# Tuning a nanobody against an OmpR/PhoB-type domain

The starting design was a 119-residue nanobody that sat mainly on the C-terminal helix of an OmpR/PhoB-type domain-containing protein from an Actinomycetota bacterium. Nothing was measured in a lab: all structures were predicted, and each outcome was computed from the modelled interface.

Target sequence: MSSTAPAPSPSLSALSEADLAVLRVLVERSGKITSRDDLNKLAGLSGSQRRCEAVLVNLRKVFGEGAIVTIRRRGWMLDNSVAAVAIALINSL

Starting design: EVQLVESGGGLVQPGGSLRLSCAASGRTSSIDVMGWFRQAPGQEREFVALIFLRDGRTDYSDSAKGRFTISRDNAKNTVYLQMNSLKPEDTGVYFCAAWALGFNGARYWGQGTQVTVSS

Computed backbone of the complex, before any changes:
Amino acid sequence: MSSTAPAPSPSLSALSEADLAVLRVLVERSGKITSRDDLNKLAGLSGSQRRCEAVLVNLRKVFGEGAIVTIRRRGWMLDNSVAAVAIALINSL
Amino acid sequence: EVQLVESGGGLVQPGGSLRLSCAASGRTSSIDVMGWFRQAPGQEREFVALIFLRDGRTDYSDSAKGRFTISRDNAKNTVYLQMNSLKPEDTGVYFCAAWALGFNGARYWGQGTQVTVSS
């Protein structure tokens, strides 16, 4: 049997460049709350028509309900368990 | 629609070993990643180990590296956590987790199994 290297995960191929940028910021800031302004700035969304909320909705679809924790009046944080999975996925790119 | 059942927890002395099992049932063909997390009283649930079911790639927390090994038996839809050189700080409830990633992603948790490392 020839080599059977697996295809890239469908979950990562479903993420846009903006989605991945936001995911990387949330992973990098794991355990910390990231404000709307910081998220837009660090993920490079400030010159975009897209809003970080739309990206966060898509990330929840990919990783499951509860993946993104909303902290009222402060921002968002990646769920601890999802952060571990996201790190492993990003490193496999 | 996926159920996870952990087993293998117990009381063990420092330096001892335990092997945890997590059997998945239901729509298991959609699961991409399985892993182990643990929670001590008053603490947040903490990452221990992950395995990607299709290629067998693994990742470990710093505290687990060198002492714990995650493995899989795809025929049985089961993952294992071999825990060696156990320390009191490894005490906690160990939860199996699984992810179906993609368009309708989902995360599943088991009920947990207690591991107690004590004299």
């Amino acid at each position: 049997m020839s080599s059977t290297a697996p295809a890239p995960s469908p979950s990562l191929s479903a993420l846009s460049e903006a989605d991945l940028a936001v995911l990387r910021v949330l992973v990098e800031r794991s355990g910390k709350i990231t404000s709307r302004d910081d998220l837009n700035k660090l993920a490079g969304l400030s010159g975009s028509q897209r809003r970080c909320e739309a990206v966060l909705v898509n990330l929840r679809k990919v990783f499951g309900e509860g993946a993104i924790v909303t902290i009222r009046r402060r921002g968002w944080m990646l769920d601890n368990s999802v952060a571990a999975v996201a790190i492993a996925l990003i490193n496999s790119l | 629609e996926v159920q996870l059942v952990e087993s293998g927890g117990g009381l063990v002395q420092p330096g001892g070993s335990l092997r945890l099992s997590c059997a998945a049932s239901g729509r298991t063909s959609s699961i991409d990643v399985m892993g182990w997390f643990r929670q001590a009283p008053g603490q947040e649930r903490e990452f221990v180990a992950l395995i990607f079911l299709r290629d067998g790639r693994t990742d470990y927390s710093d505290s687990a590296k060198g002492r714990f090994t995650i493995s899989r038996d795809n025929a049985k839809n089961t993952v294992y956590l071999q825990m060696n050189s156990l320390k009191p700080e490894d005490t906690g409830v160990y939860f199996c987790a699984a992810w179906a990633l993609g368009f309708n992603g989902a995360r599943y948790w088991g009920q947990g199994t207690q591991v107690t490392v004590s004299s």

Numbering runs sequentially along each chain, not by an antibody scheme. The binder's framework residues F37, F47 and W109 covered target S81 and A84, while V33 in CDR1, L50 and F52 in CDR2, and W99 in CDR3 lay along the target helix from S81 to L89. Binder L101 reached target S11, F63 and L89, and binder G102 and G105 made backbone hydrogen bonds with target V62 and K61, respectively. Binder R107 formed a salt bridge with target D79, and binder R57 a hydrogen bond with target S92.

Each step mutated the binder and was compared with the reference, meaning the best design up to that point.

## CDR2 and CDR3 along the target helix

Step 1, W99F in CDR3, improved the modelled interface and became the reference. Phenylalanine rested on target S81 and V85 just as tryptophan had, but binder R107 gained contact with target V82 and hydrogen bonds to the backbone of target E65 and G66. The smaller ring may have let CDR3 settle more closely, so that the benefit appeared elsewhere in the loop.

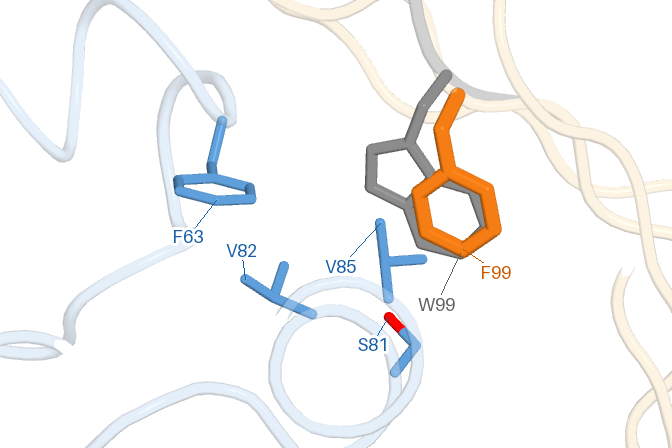
W99F beside target S81, V82 and V85, with the old side chain gray, the new one orange and target residues blue. Here and below, any dashes link polar atoms that lie close in one sampled model; the text goes by what most predictions agree on, which may be fewer bonds.

Step 2 combined F52L in CDR2 with R107S in CDR3, underperformed in silico and was dropped. Leucine kept target L89 but lost A88. Serine, far shorter than arginine and uncharged, gave up the salt bridge to target D79 and every other lasting contact at its position. Either loss, or both, could have been responsible.

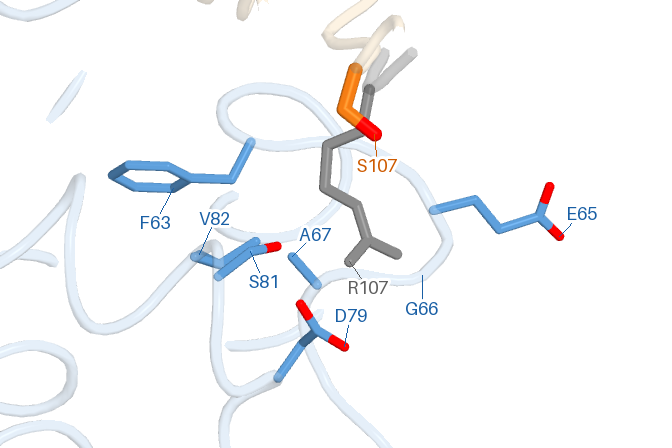
R107S beside target E65, G66, D79, S81 and V82.

In step 3, the CDR3 mutations F99Y and N104Y were together computed to be unfavorable and were not kept. Binder Y99 retained the ring's contacts and added a hydrogen bond to the backbone of target S81, while position 104 only grazed target K61 before and after. Binder R54 gained contact with target P10, but R107 lost its bond to target G66. A new hydrogen bond thus did not guarantee a better design.

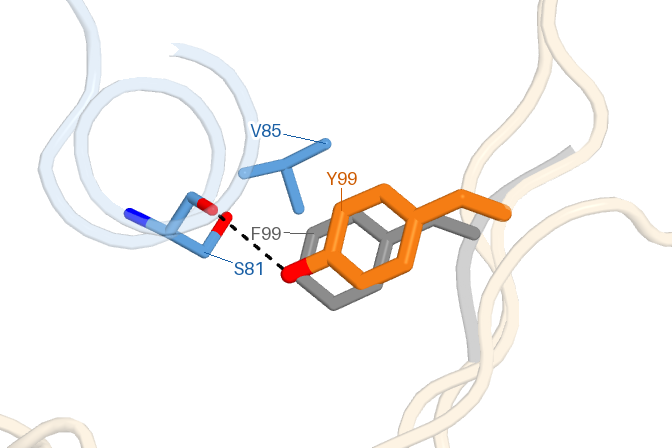
F99Y beside target S81 and V85.

With step 4, F52H, predicted affinity was lower, so phenylalanine stayed. Histidine still lay against target A88 and L89, and binder R54 picked up target P10. A more polar ring was probably a poorer match for the nonpolar side chains on this stretch of helix.

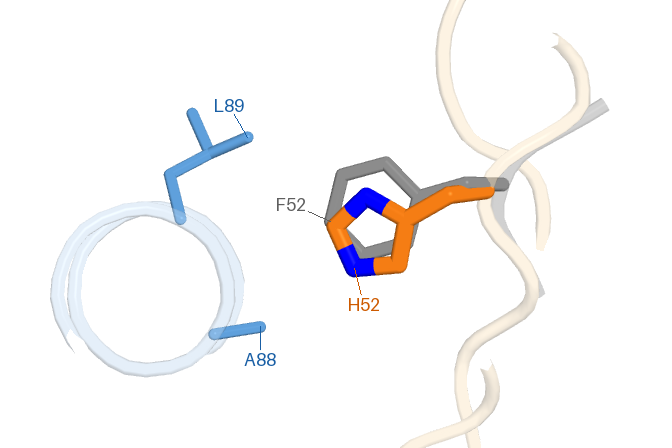
F52H beside target A88 and L89.

Step 5 made R107T alone, and the modelled interface deteriorated. Arginine had paired with target D79, hydrogen-bonded to S81 and the backbone of E65 and G66, and leaned on V82. Threonine merely skimmed target F63 and V82. Like serine, it seemed too short to span this site, and it was discarded.

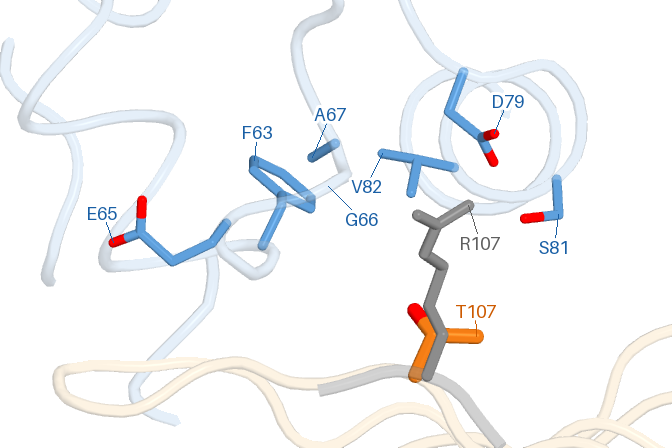
R107T among target F63, E65, G66, D79, S81 and V82.

Step 6, R57S in CDR2, was predicted to be tolerated, with no real change, and was not kept. In this reference the arginine only brushed target A88, L89 and S92, so little was apparently lost when serine made no lasting contact. The value of an arginine seemed to depend on how firmly it was engaged.

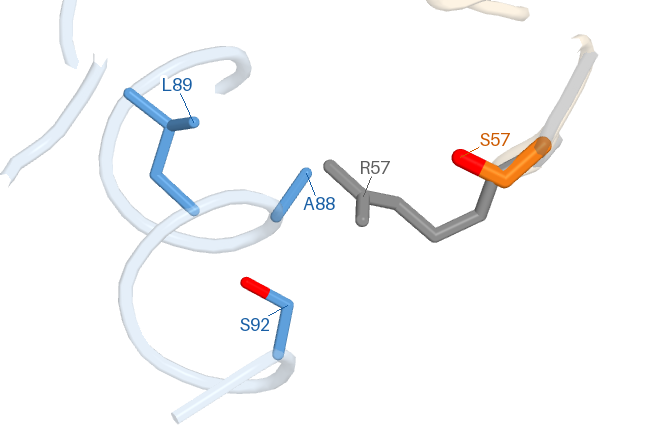
R57S beside target A88, L89 and S92.

Step 7 paired F99S with R107L and was predicted to be severely damaging. The variant could not be placed reliably on the target, so its contacts were unknown, and it was dropped. It lacked both the ring that had covered target S81 and V85 and the charge that had met target D79, which may have left CDR3 with too little to hold it in place.

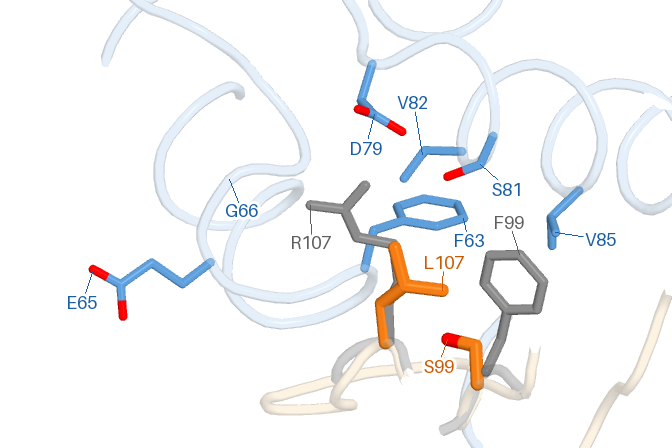
F99S and R107L laid onto the earlier design's pose, near target E65, G66, D79, S81 and V85.

Step 8, F52D, was computed to be unfavorable and left the reference unchanged. Where phenylalanine had covered target A88 and L89, aspartate hardly reached L89. A short, charged side chain is costly to strip of water and offers little nonpolar surface. Together with the histidine result, this suggested that the position preferred a large hydrophobic group.

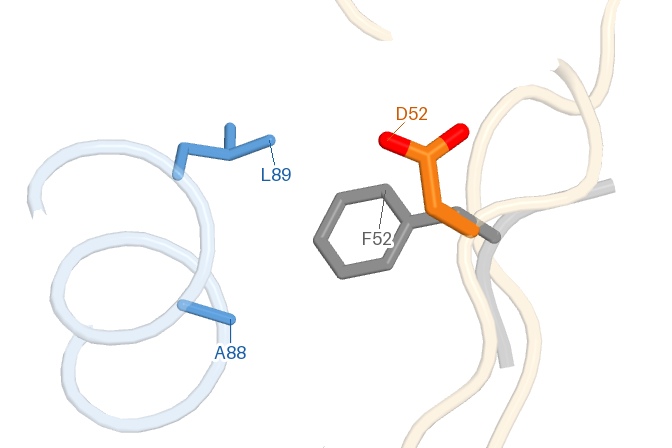
F52D beside target A88 and L89.

## CDR1, CDR3 and the target's loops

Step 9 brought together D32N in CDR1 and R107Y in CDR3, outperformed the reference in silico and replaced it. Aspartate had made no lasting contact, whereas asparagine lay against A7 and P10 in the target's N-terminal segment and hydrogen-bonded to the backbone of P8. Binder V33 and F52 also gained target P10, and binder L53 gained target P6, although binder L101 lost target S11.

Tyrosine replaced the salt bridge to target D79 with a hydrogen bond, kept a bond to the backbone of target G66, and rested on G66, A67 and V82. Removing the charge at binder position 32 may have helped the proline-rich segment lie against the nanobody, but neither mutation was tried alone, so the gain belonged to the pair.

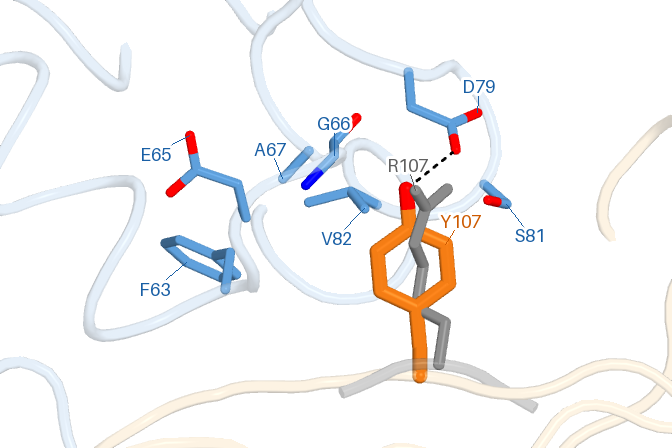
R107Y among target E65, G66, A67, D79, S81 and V82.

In step 10, I31L in CDR1 and L101Y in CDR3 made the modelled interface deteriorate sharply, and both were discarded. Position 31 lost its faint touch on target P6 and A7. Binder L101 had sat among target P10, F63 and V85, whereas tyrosine met S11, F63 and L89. Binder N32 also lost its hold on target A7, P8 and P10. The larger side chain may have displaced the N-terminal segment, though I31L could also have disturbed its neighbor.

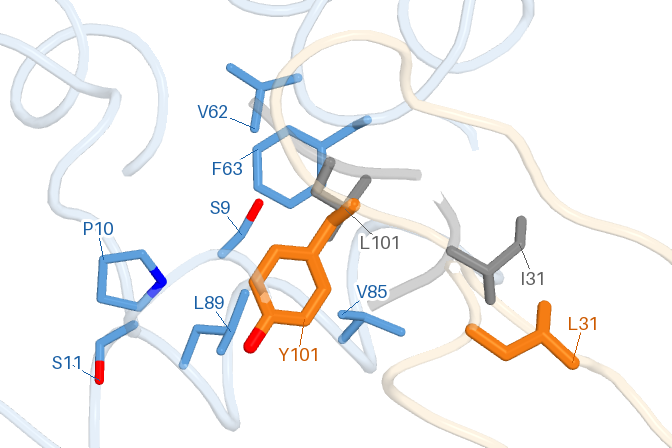
L101Y and I31L with target P10, S11, F63, V85 and L89.

Step 11, V33M in CDR1 with G102W in CDR3, gave much lower predicted affinity and was rejected. No dependable model of the complex emerged. In the reference, binder V33 had touched target P10, and binder G102 had shared a backbone hydrogen bond with target V62. Glycine permits close approaches and unusual backbone angles, so tryptophan may not have fitted, but its effect could not be separated from that of methionine.

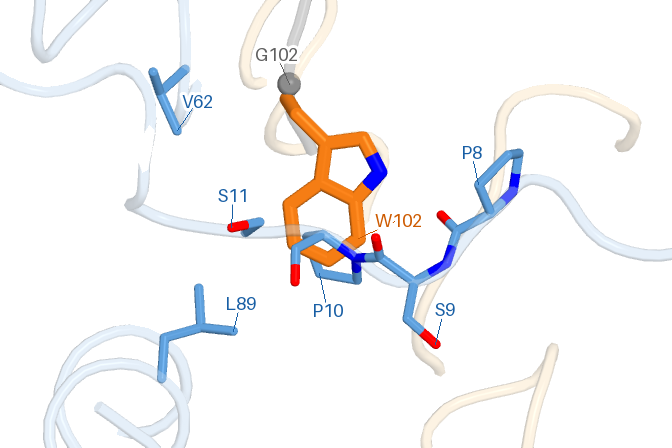
G102W laid onto the earlier design's pose, near target P8, S9, P10, S11 and V62.

The CDR3 mutations of step 12, L101F and N104Q, were computed to be strongly unfavorable and were not carried forward. Phenylalanine kept target F63 and V85 but lost P10, and glutamine lacked the backbone hydrogen bond that N104 had made with target K61. Binder V33 and R54 gained target V85 and S9, respectively, yet binder N32 lost target A7, and binder L53 and N74 lost target P6. A ring at position 101 had again coincided with lost contacts along the N-terminal segment.

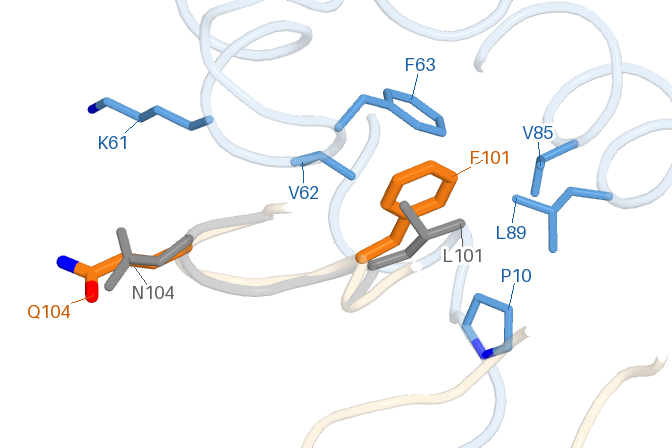
L101F and N104Q with target P10, K61, F63 and V85.

Step 13 joined V33I to L101A and underperformed in silico by a wide margin, so the reference stood. Isoleucine met target L89 instead of P10. Alanine gave up target F63 and V85 and only grazed P10, S11 and V62, while binder Y107 lost its hydrogen bond to target D79. A lone methyl group probably left the space at position 101 underfilled, although V33I may have contributed.

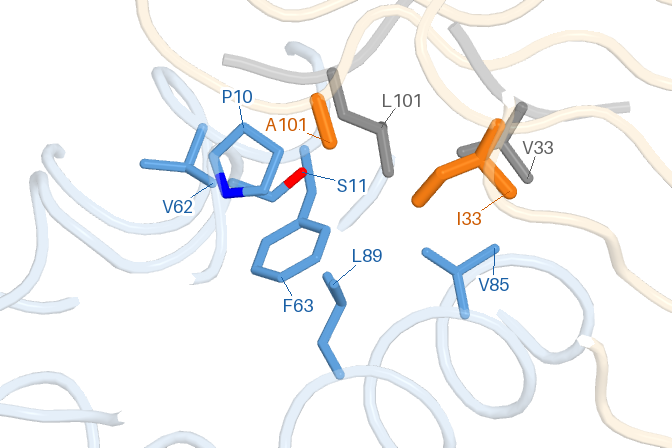
L101A and V33I with target P10, F63, V85 and L89.

Step 14, S29N in CDR1 with Y107L, left predicted affinity about the same and was not adopted. Position 29 stayed at the fringe of target A7. Leucine lost the tyrosine's hydrogen bonds and only brushed target D79 and S81, and binder N104 and G105 lost their backbone bonds to target K61. However, binder V33 and F52 gained target V85, and binder F99 gained target V82. This added packing along the helix may have offset the losses.

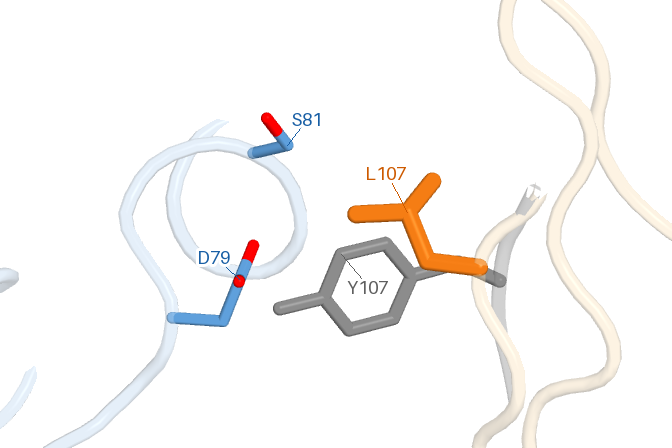
Y107L beside target D79 and S81, with the old binder laid onto the new pose.

In step 15, D55Q in CDR2 and L101I were predicted to be advantageous, and the variant became the reference. Position 55 remained in marginal contact with target S9, isoleucine met target P10, F63 and V85 as leucine had, and binder N104 lost its backbone bond to target K61. These contacts did not explain the gain. Isoleucine's different branching or the removal of a negative charge might have helped, but neither was isolated.

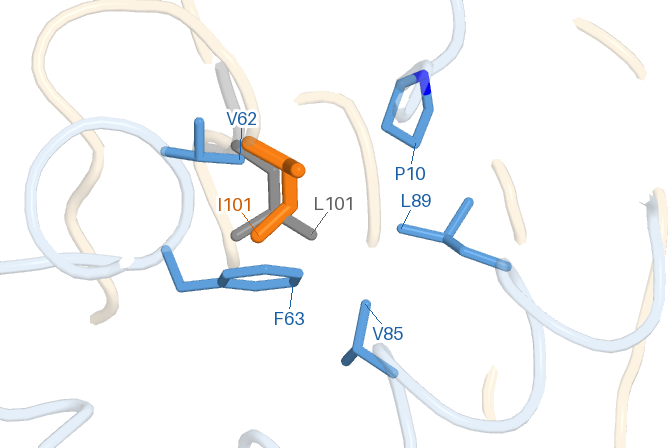
L101I among target P10, V62, F63, V85 and L89.

## The center and rim of the interface

Step 16 restored two starting residues through N32D and F99W, and predicted affinity was far lower. Aspartate kept target P10 but lost A7 and the hydrogen bond to P8, while tryptophan still covered target S81 and V85. Binder V33 moved from target P10 to V85, and binder L53 and R54 lost contacts with target P6. Binder L50 and I101 gained target A88 and L89, respectively. The pattern suggested that extra helix contact could not make up for a looser N-terminal segment, and both reversions were dropped.

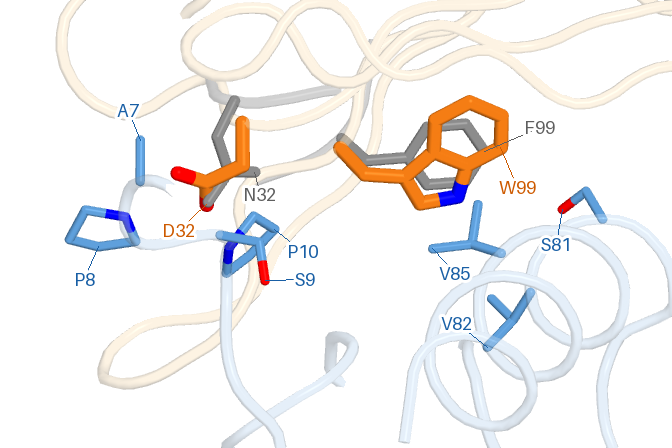
F99W and N32D with target A7, P8, P10, S81 and V85.

Step 17, Y107W, was computed to be unfavorable, so tyrosine remained. Tryptophan lay over target G64, G66, A67 and V82 but made neither of the hydrogen bonds to G66 and D79. Binder L50 also lost target A84, and binder L53 and N74 lost target P6. Since leucine had been tolerated without those bonds in step 14, the bulky double ring may have done its harm by shifting the wider interface.

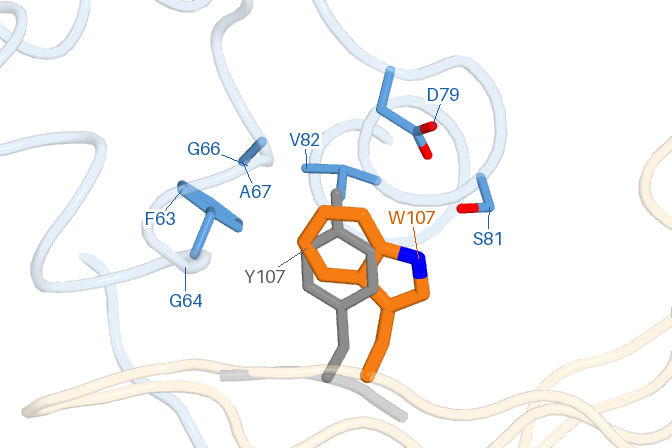
Y107W among target G64, G66, A67, D79 and V82.

With L50P in CDR2 and F103L in CDR3, step 18 was predicted to be highly damaging and was rejected. Proline lost the leucine's contacts with target A84 and V85, while position 103 only skimmed target K61 either way. Binder I101 gained target L89, but binder R57 lost its hydrogen bonds to target A88 and S92, and binder N32 lost target A7. Proline lacks a backbone NH and can distort a beta strand, making it the likelier cause, though it was not tested alone.

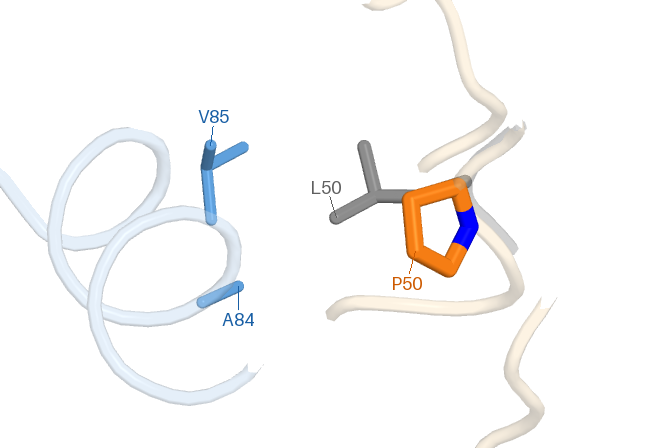
L50P beside target A84 and V85.

Step 19, S29A in CDR1, was computed to be neutral and was not kept. Serine and alanine both made only glancing contact with target A7, so the hydroxyl group apparently added little at this edge of the interface.

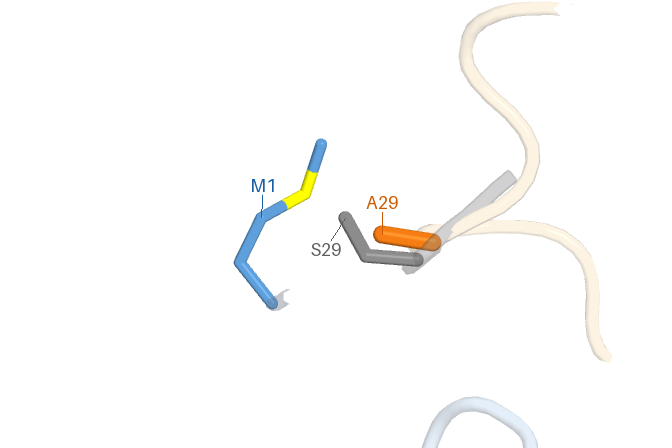
S29A shown with target M1.

## The resulting interface

The best design overall came from step 15. It carried D32N, D55Q, W99F, L101I and R107Y, far outperformed the starting design in silico, and had a confidently predicted interface.

Final design: EVQLVESGGGLVQPGGSLRLSCAASGRTSSINVMGWFRQAPGQEREFVALIFLRQGRTDYSDSAKGRFTISRDNAKNTVYLQMNSLKPEDTGVYFCAAFAIGFNGAYYWGQGTQVTVSS

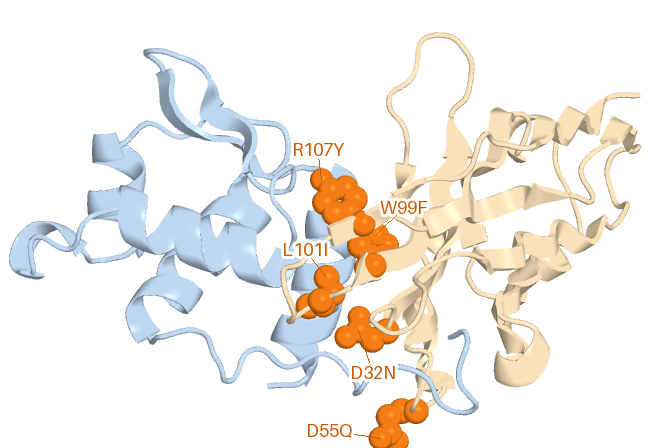
The whole final complex, with the target pale blue, the binder pale orange and the side chains that differ from the start as orange spheres.

The predictions favored a binder that covered the target's C-terminal helix with nonpolar side chains while also engaging its N-terminal segment. Binder F37, F47, L50, F52, F99 and W109 carried the helix contact, and single mutations supported phenylalanine at both 52 and 99. A neutral amide at binder position 32 met target A7, P8 and P10, backed by binder V33, L53 and R54. A medium-sized aliphatic residue at 101 bridged target P10, F63 and V85. The evidence for positions 32 and 101 came only from paired mutations.

Glycines at binder positions 102 and 105 supplied backbone bonds to target V62 and K61. At 107, the favored designs had tyrosine or arginine reaching target G66 and D79, although leucine was tolerated in one setting. The predictions disfavored polar residues at 52, tryptophan at 99, and short polar residues or tryptophan at 107. Pairs that included a ring or alanine at 101, serine at 99, tryptophan at 102 or proline at 50 fared especially badly, whereas position 29 on the rim appeared free to vary.